Computed mutations in a three-helix minibinder against the phosphohistidine phosphatase SixA

The binder covers a surface of SixA, a phosphohistidine phosphatase from Rhodospirillales, built from helices and the loops beside them. This surface mixes greasy patches with charged side chains of both signs. The two chains are given here.

Target sequence: MHLYLVQHGDALPKDEDPNRPLSEKGRQDVGRMAAFLARTRPSISRVVHSGKGRAIQTALAFAETMGPGRILEEAIEGLAPDDSPTIVADVVNGWTEDTMLVGHLPHLSGLAGLLLTGEADETIVYFQPGTVLCLEHGENGHGWSVTWAVRPELLGG
Starting binder sequence: MLTPREEFEQIKKEAAEIIRNGEPAGSFMVSLEAMFAKFGLSEKERQKYWNKYDNFLLELFKELREQ

Modelled complex:
């Protein structure tokens, strides 16, 4: 089973737009990443996010590109930037379908550390806006391992 | 000769057809960006069209989720 941890794309600063939508750079980075992933025909059934506008916009871009009509976006609790990663980690460990999760720093870094090492305060992955980290959960409760991580700059961003 | 609004409606129409049929739709951002460049739209105008497109997608995905 695969889990895709995504940092939302670059967003406008609050003093430019209080709603902090994705910047044009953010949309381009996310679009390239989504097109890249779509070529692998991932068996993702849903894209979950925090409910914040920039995360919603990121989730929509991935869902539209990878599997329109088949991959649906959904807001879940526990993904805000300052939420504890412990609650979401417990929820993620109960998932049975491949899922993409769009989140924020520092939460996402803590979640990755918790899933990979058991320690939320270990920085294992350096996320940037638009980064996708793919994790695989071993059968029979072996825990999570990294399969790959890609930043938008590797795709021309 | 189409206006920016008319081209935007055409892009949404094509996106909706592809999305409802379940086909990968990975080029609509490119279509919007090409439209923005064609008409020389300002940054503020481009953000308005992005917001409209996002709302269109949210409504479409809500519709599909409720089927």
């Amino acid at each position: 089973m695969h889990l895709y941890l995504v940092q939302h794309g670059d967003a406008l600063p609050k003093d430019e737009d209080p709603n902090r939508p994705l910047s044009e750079k953010g949309r381009q980075d996310v679009g390239r990443m989504a097109a890249f992933l779509a070529r692998t025909r991932p068996s993702i059934s849903r894209v979950v996010h925090s409910g914040k506008g920039r995360a919603i916009q990121t989730a929509l871009a991935f869902a539209e590109t990878m599997g329109p009509g088949r991959i649906l976006e959904e807001a879940i609790e526990g993904l805000a930037p300052d939420d504890s990663p412990t609650i979401v980690a417990d929820v993620v460990n109960g998932w049975t379908e491949d899922t993409m999760l769009v989140g924020h720093l520092p939460h996402l870094s803590g979640l990755a550390g918790l899933l990979l090492t058991g320690e939320a305060d270990e920085t294992i992955v350096y996320f940037q806006p638009g980064t996708v980290l793919c994790l695989e959960h071993g059968e029979n409760g072996h825990g999570w391992s990294v399969t790959w991580a890609v930043r938008p700059e590797l795709l021309g961003g | 000769m189409l206006t920016p609004r008319e081209e935007f409606e055409q892009i949404k129409k094509e996106a909706a057809e592809i999305i409802r049929n379940g086909e990968p739709a990975g080029s609509f951002m490119v279509s919007l960006e090409a439209m923005f460049a064609k008409f020389g739209l300002s940054e503020k105008e481009r953000q308005k069209y992005w917001n409209k497109y996002d709302n269109f997608l949210l409504e479409l995905f809500k519709e599909l989720r409720e089927q």

On the target, Ile56, Leu60 and Ala63 supply much of the nonpolar surface, Glu24 and Glu64 carry negative charge, and Arg27 carries positive charge. The 67-residue binder met them mainly with its third helix. There, binder Leu57, Leu58 and Phe61 packed around target Leu60, Tyr53 hydrogen-bonded to Glu64, Arg46 formed a salt bridge with Glu24, and Asp54 formed one with Arg27. Both the structures and the binding outcomes below are computed predictions, not measurements.

The first design carried A25S/M29R, in the loop before helix 2 and on helix 2 itself. It came out far ahead of the starting design in the prediction and became the running best. Met29 had packed on target Arg27 and Gln28; Arg29 instead packed on Ala61 and formed a salt bridge with Glu64, despite lying near the like-charged Arg27. Residue 25 stayed only loosely in contact near Glu64 and Thr65. The new pairing of opposite charges probably helped, but the two mutations were made together and their shares cannot be separated.

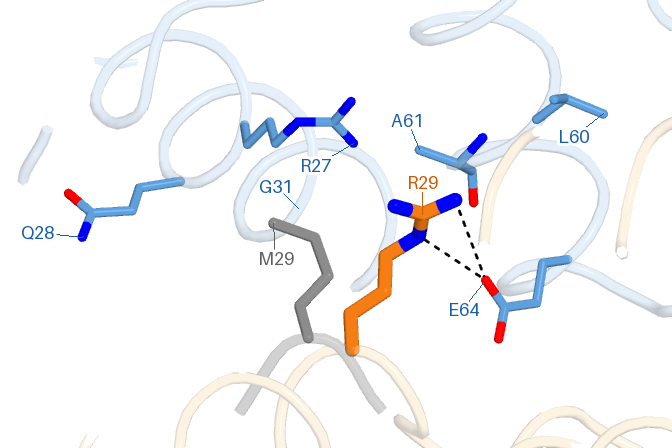
Close-up of M29R, with the old side chain in gray, the new one in orange and target residues Arg27, Gln28, Gly31, Leu60, Ala61 and Glu64 in blue. These views use one predicted model apiece and draw its polar contacts as dashes; a bond that most other predictions lack is treated as absent in the text.

L58Y, on helix 3, was computed to be unfavorable, and the running best was kept. Leu58 had packed on target Leu60, and Tyr58 reached both Leu60 and Ile56. Elsewhere, binder Asn51 gained a hydrogen bond to Arg27. These added contacts do not explain the result; one possibility is that the bulkier, more polar tyrosine fitted this greasy patch less well.

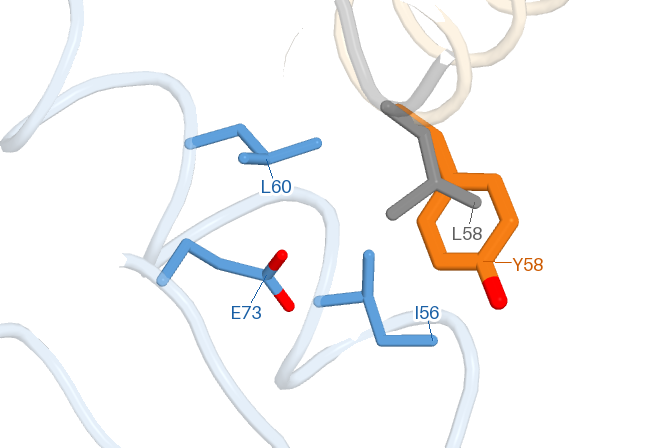
Close-up of L58Y beside target residues Ile56, Leu60 and Glu73.

The next design combined E23K in the loop after helix 1 with L64Y near the end of helix 3. It was expected to reduce affinity relative to the running best and was not carried forward. Residue 23 made only slight contact with target Pro68 before and after. Leu64 had touched Gly69 lightly, whereas Tyr64 packed on it and hydrogen-bonded to its backbone. The contacts therefore improved while the prediction worsened, and the pair leaves open which mutation was responsible.

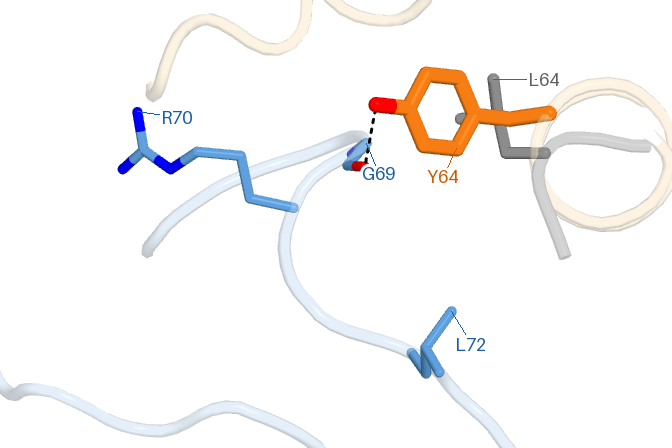
Close-up of L64Y beside target residues Gly69, Arg70 and Leu72.

L58V returned to the helix 3 position that faces target Leu60. This design came out behind the running best, which stayed in place. Val58 still packed on Leu60, and binder Phe61 even gained contact with Pro68. Valine is nonpolar like leucine but smaller, so a less complete filling of the greasy patch is a plausible reason for the predicted loss.

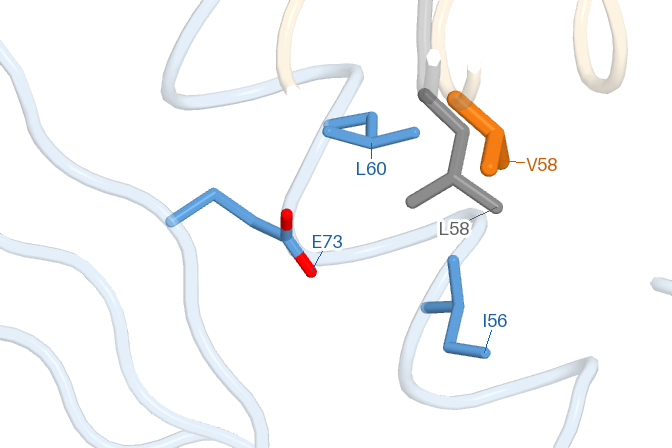
Close-up of L58V beside target residues Ile56, Leu60 and Glu73.

R29A, on helix 2, was computed to be strongly unfavorable, so Arg29 was retained. The arginine had packed on target Ala61 and paired with Glu64; Ala29 kept only a faint contact with Glu64. Binder Phe28 moved into contact with the same glutamate, but that did not restore the predicted affinity. The likely cause was the loss of a long, positively charged side chain opposite a negative one.

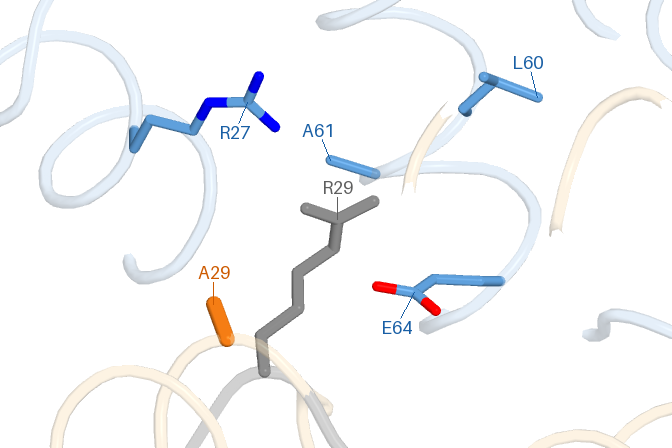
Close-up of R29A beside target residues Arg27, Leu60, Ala61 and Glu64.

V30G, one residue further along helix 2, left the predicted affinity about the same, and the running best was unchanged. Neither Val30 nor Gly30 had a steady contact with the target. That absence fits the neutral outcome.

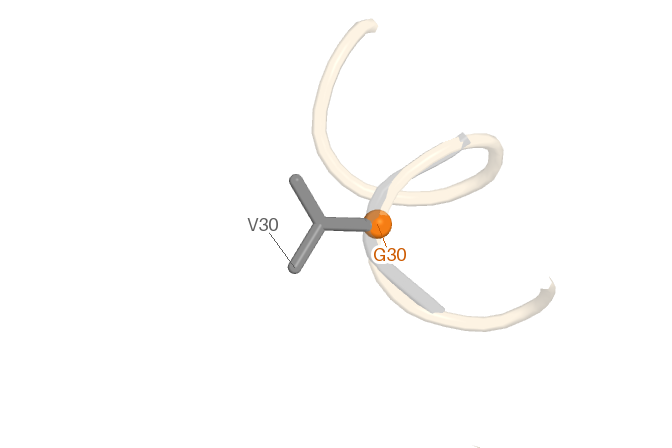
Close-up of V30G, with no target residue close enough to be drawn.

I18A, on helix 1, was expected to enhance affinity and became the running best. Neither the isoleucine nor the alanine touched the target steadily, so any benefit was indirect. In the new model, binder Ser25 hydrogen-bonded to and packed on Glu64, and Arg29 packed on that residue as well, while Phe61 lost its contact with Ala63. The smaller side chain may have let the neighboring parts of the binder settle closer to Glu64, though the contacts cannot establish this.

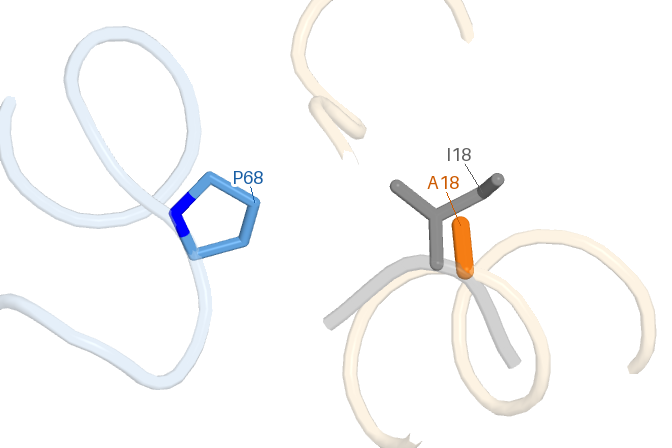
Close-up of I18A beside target residue Pro68.

L58N replaced the helix 3 leucine with a polar side chain of similar size. It came out far behind in the prediction, and Leu58 was kept. Leu58 now packed on target Ile56, Leu60 and Glu73, of which Asn58 held only Leu60. Asn51 gained a hydrogen bond to Arg27, evidently without compensating. A polar amide is a poor match for a greasy surface, which probably accounts for much of the predicted loss.

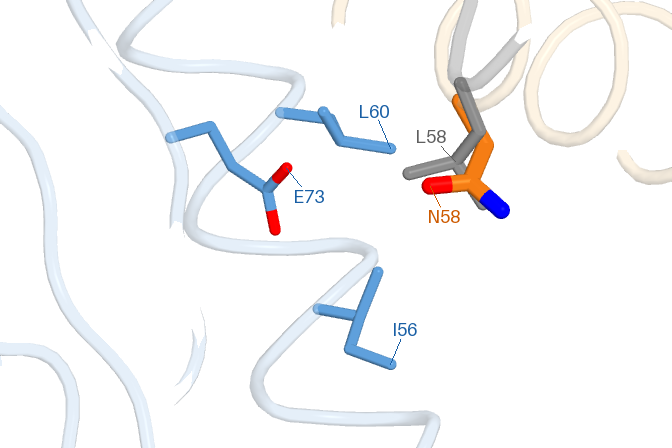
Close-up of L58N beside target residues Ile56, Leu60 and Glu73.

E43M/Q47L changed two helix 3 residues near the target's Leu22 to Glu24 stretch. The pair was computed to be strongly unfavorable and was dropped. Residue 43 touched Glu24 only lightly in either form. Gln47 had hydrogen-bonded to the backbone of Leu22, and Leu47 could offer only loose contacts there. Losing that polar partner is a reasonable explanation, but E43M was present too, so neither mutation can be blamed alone.

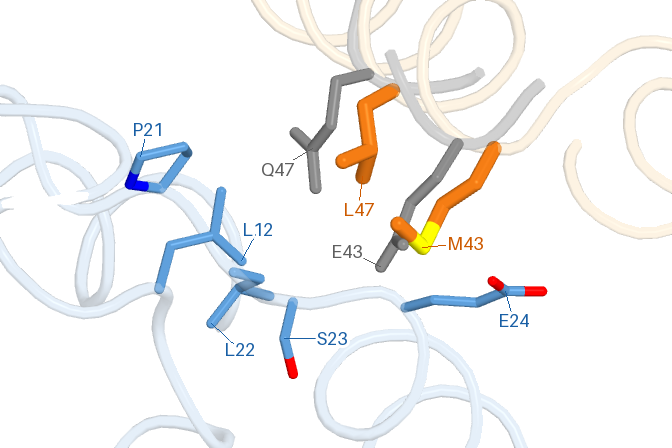
Close-up of Q47L and E43M beside target residues Leu12, Pro21, Leu22, Ser23 and Glu24.

W50Y, midway along helix 3, was expected to reduce affinity sharply, and Trp50 stayed. Both aromatic side chains packed on target Arg27, so the direct contact does not account for the size of the drop. Binder Ser25 lost its contacts with Glu64 in this model. Tyrosine's smaller ring may have covered Arg27 less fully, but this remains uncertain.

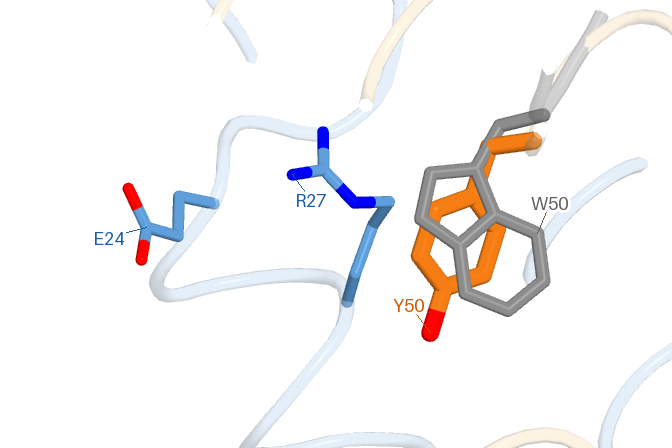
Close-up of W50Y beside target residues Glu24 and Arg27.

R29F/F61S altered helix 2 and helix 3 together. The design came out far behind the running best, which was kept. Before the change, Arg29 paired with target Glu64 and packed on Ala61, while Phe61 packed on Leu60. The double mutant was not placed reliably on the target, so its new contacts cannot be read. Removing a positive charge at one site and a large greasy ring at the other could each have hurt, and the pair does not separate them.

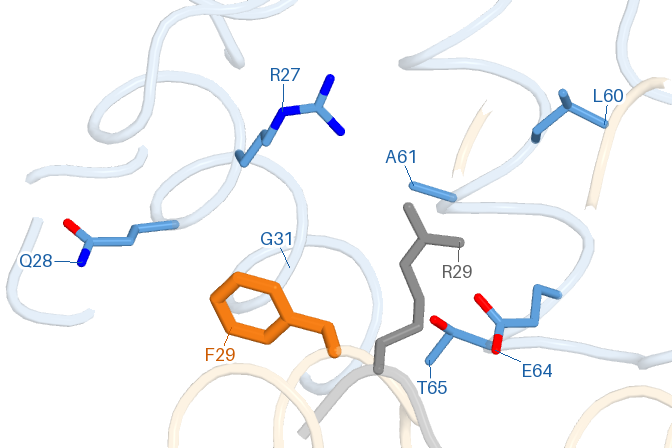
Close-up of R29F beside target residues Arg27, Gln28, Gly31, Leu60, Ala61, Glu64 and Thr65.

G26E, at the start of helix 2, was computed to be unfavorable, and Gly26 was retained. The glycine had only brushed target Glu64 and Thr65. Glu26 packed on Thr65, but Arg29 lost its packing on Glu64. A probable reason is that the mutation brought a negative charge close to the target's own negative Glu64.

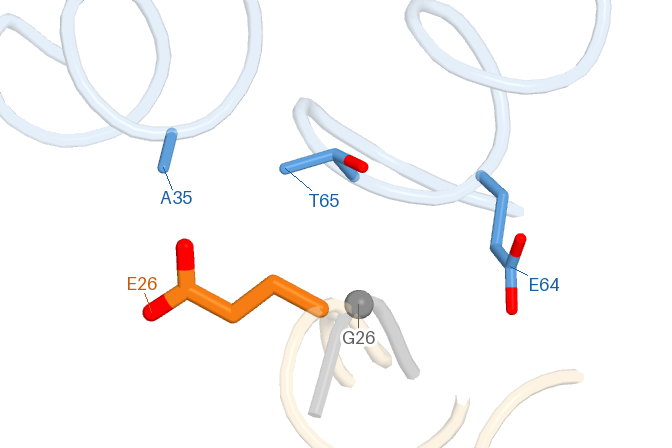
Close-up of G26E beside target residues Ala35, Glu64 and Thr65.

Y53N, on helix 3, was predicted to weaken binding greatly, and Tyr53 remained in the running best. The tyrosine had both packed on and hydrogen-bonded to target Glu64. With Asn53, the model gave no dependable placement of the binder, so no replacement contacts can be described. Asparagine is polar but smaller and lacks the aromatic ring, which may be why it could not stand in for tyrosine.

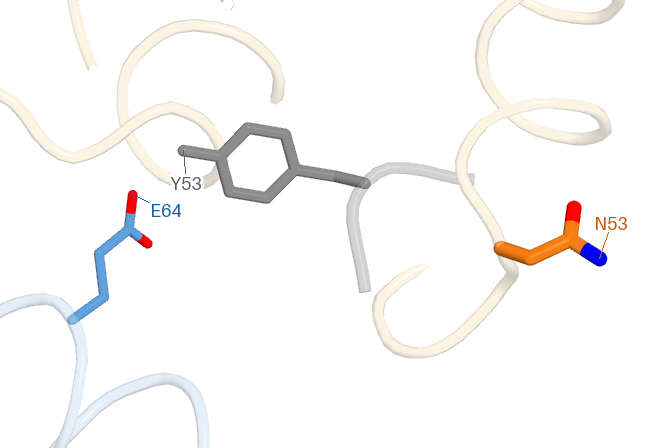
Close-up of Y53N, with the variant laid onto the earlier design's pose, beside target residue Glu64.

L57G, also on helix 3, came out far behind in the prediction and was not adopted. Leu57 had packed on target Leu60 and Glu64, whereas Gly57 only grazed Leu60. Phe61 and Leu64 picked up contacts elsewhere, but Leu58 lost its packing on Leu60. With no side chain, glycine probably left a gap in the greasy contact.

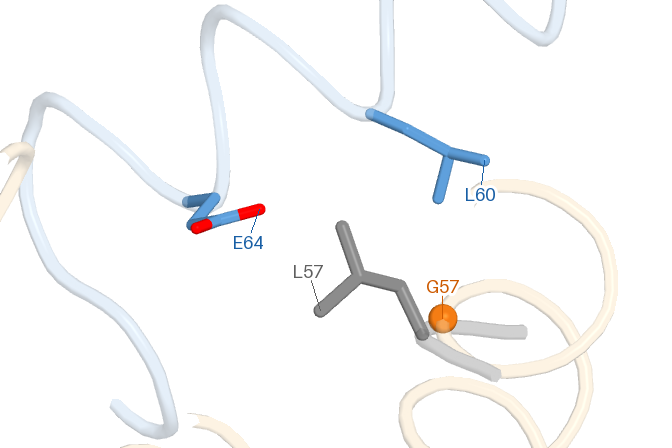
Close-up of L57G beside target residues Leu60 and Glu64.

A15R, on helix 1, was computed to be strongly unfavorable, so Ala15 was kept. The alanine had touched target Glu64 only lightly; Arg15 packed on it, formed a salt bridge with it and hydrogen-bonded to its backbone. Meanwhile Ser25 lost its hydrogen bond to Glu64, and Arg29 lost its packing there. The large side chain may have disturbed contacts already made around this glutamate, although the listed contacts do not fully explain so large a loss.

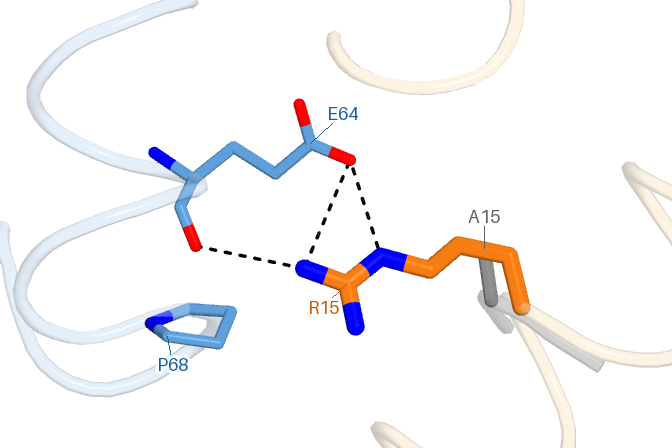
Close-up of A15R beside target residues Glu64 and Pro68.

R65K, near the end of helix 3, was expected to enhance affinity and became the running best. Arg65 had packed on target Leu72, hydrogen-bonded to the backbone of Glu73 and formed a salt bridge with its side chain. Lys65 kept the salt bridge and packed on Arg70 instead. Binder Pro24 gained contacts with Met66 and Gly67, while Ser25 lost its side-chain contacts with Glu64. The retained positive charge suits Glu73, but the contacts do not show why lysine surpassed arginine.

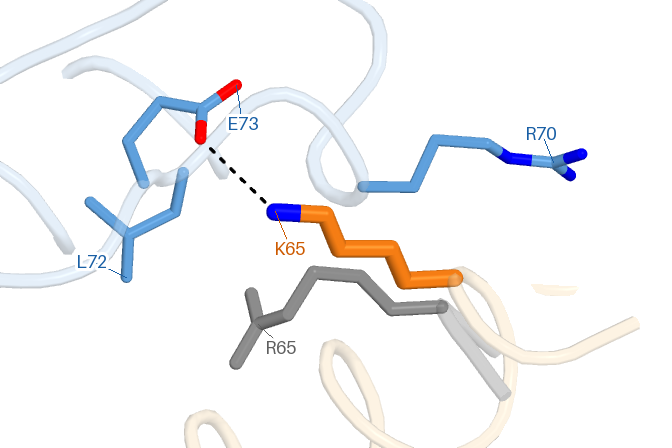
Close-up of R65K beside target residues Arg70, Leu72 and Glu73.

The overall best was this last design, carrying I18A, A25S, M29R and R65K, and it was predicted to bind far better than the starting design.

Final binder sequence: MLTPREEFEQIKKEAAEAIRNGEPSGSFRVSLEAMFAKFGLSEKERQKYWNKYDNFLLELFKELKEQ

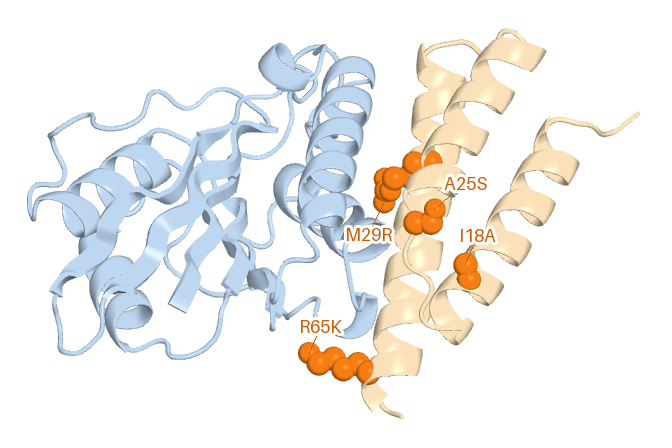
The whole final complex, with the target in pale blue, the binder in pale orange and the side chains that differ from the start as orange spheres.

Taken together, the predictions favor a binder whose third helix lays a greasy strip over target Ile56, Leu60 and Ala63. Position 58 favored leucine over tyrosine, valine and asparagine, with the polar asparagine faring worst, and position 57 needed leucine rather than glycine. Phe61 packs on the same strip, but it was tested only alongside another mutation. Around Glu64, the predictions favor Tyr53 and a positive charge at position 29, where alanine was much worse. More charge there was not automatically better: arginine at position 15 was strongly unfavorable despite its new salt bridge, and glutamate at position 26 was unfavorable. Small residues are the safer choice at both positions. Trp50 over Arg27 was preferred to tyrosine, and lysine at position 65 to arginine opposite Glu73. Gln47, which hydrogen-bonds to the backbone of Leu22, is worth keeping, though its replacement was tested only together with E43M. Arg46 and Asp54 form salt bridges with Glu24 and Arg27 in the final model, but neither was varied, so their importance remains an expectation.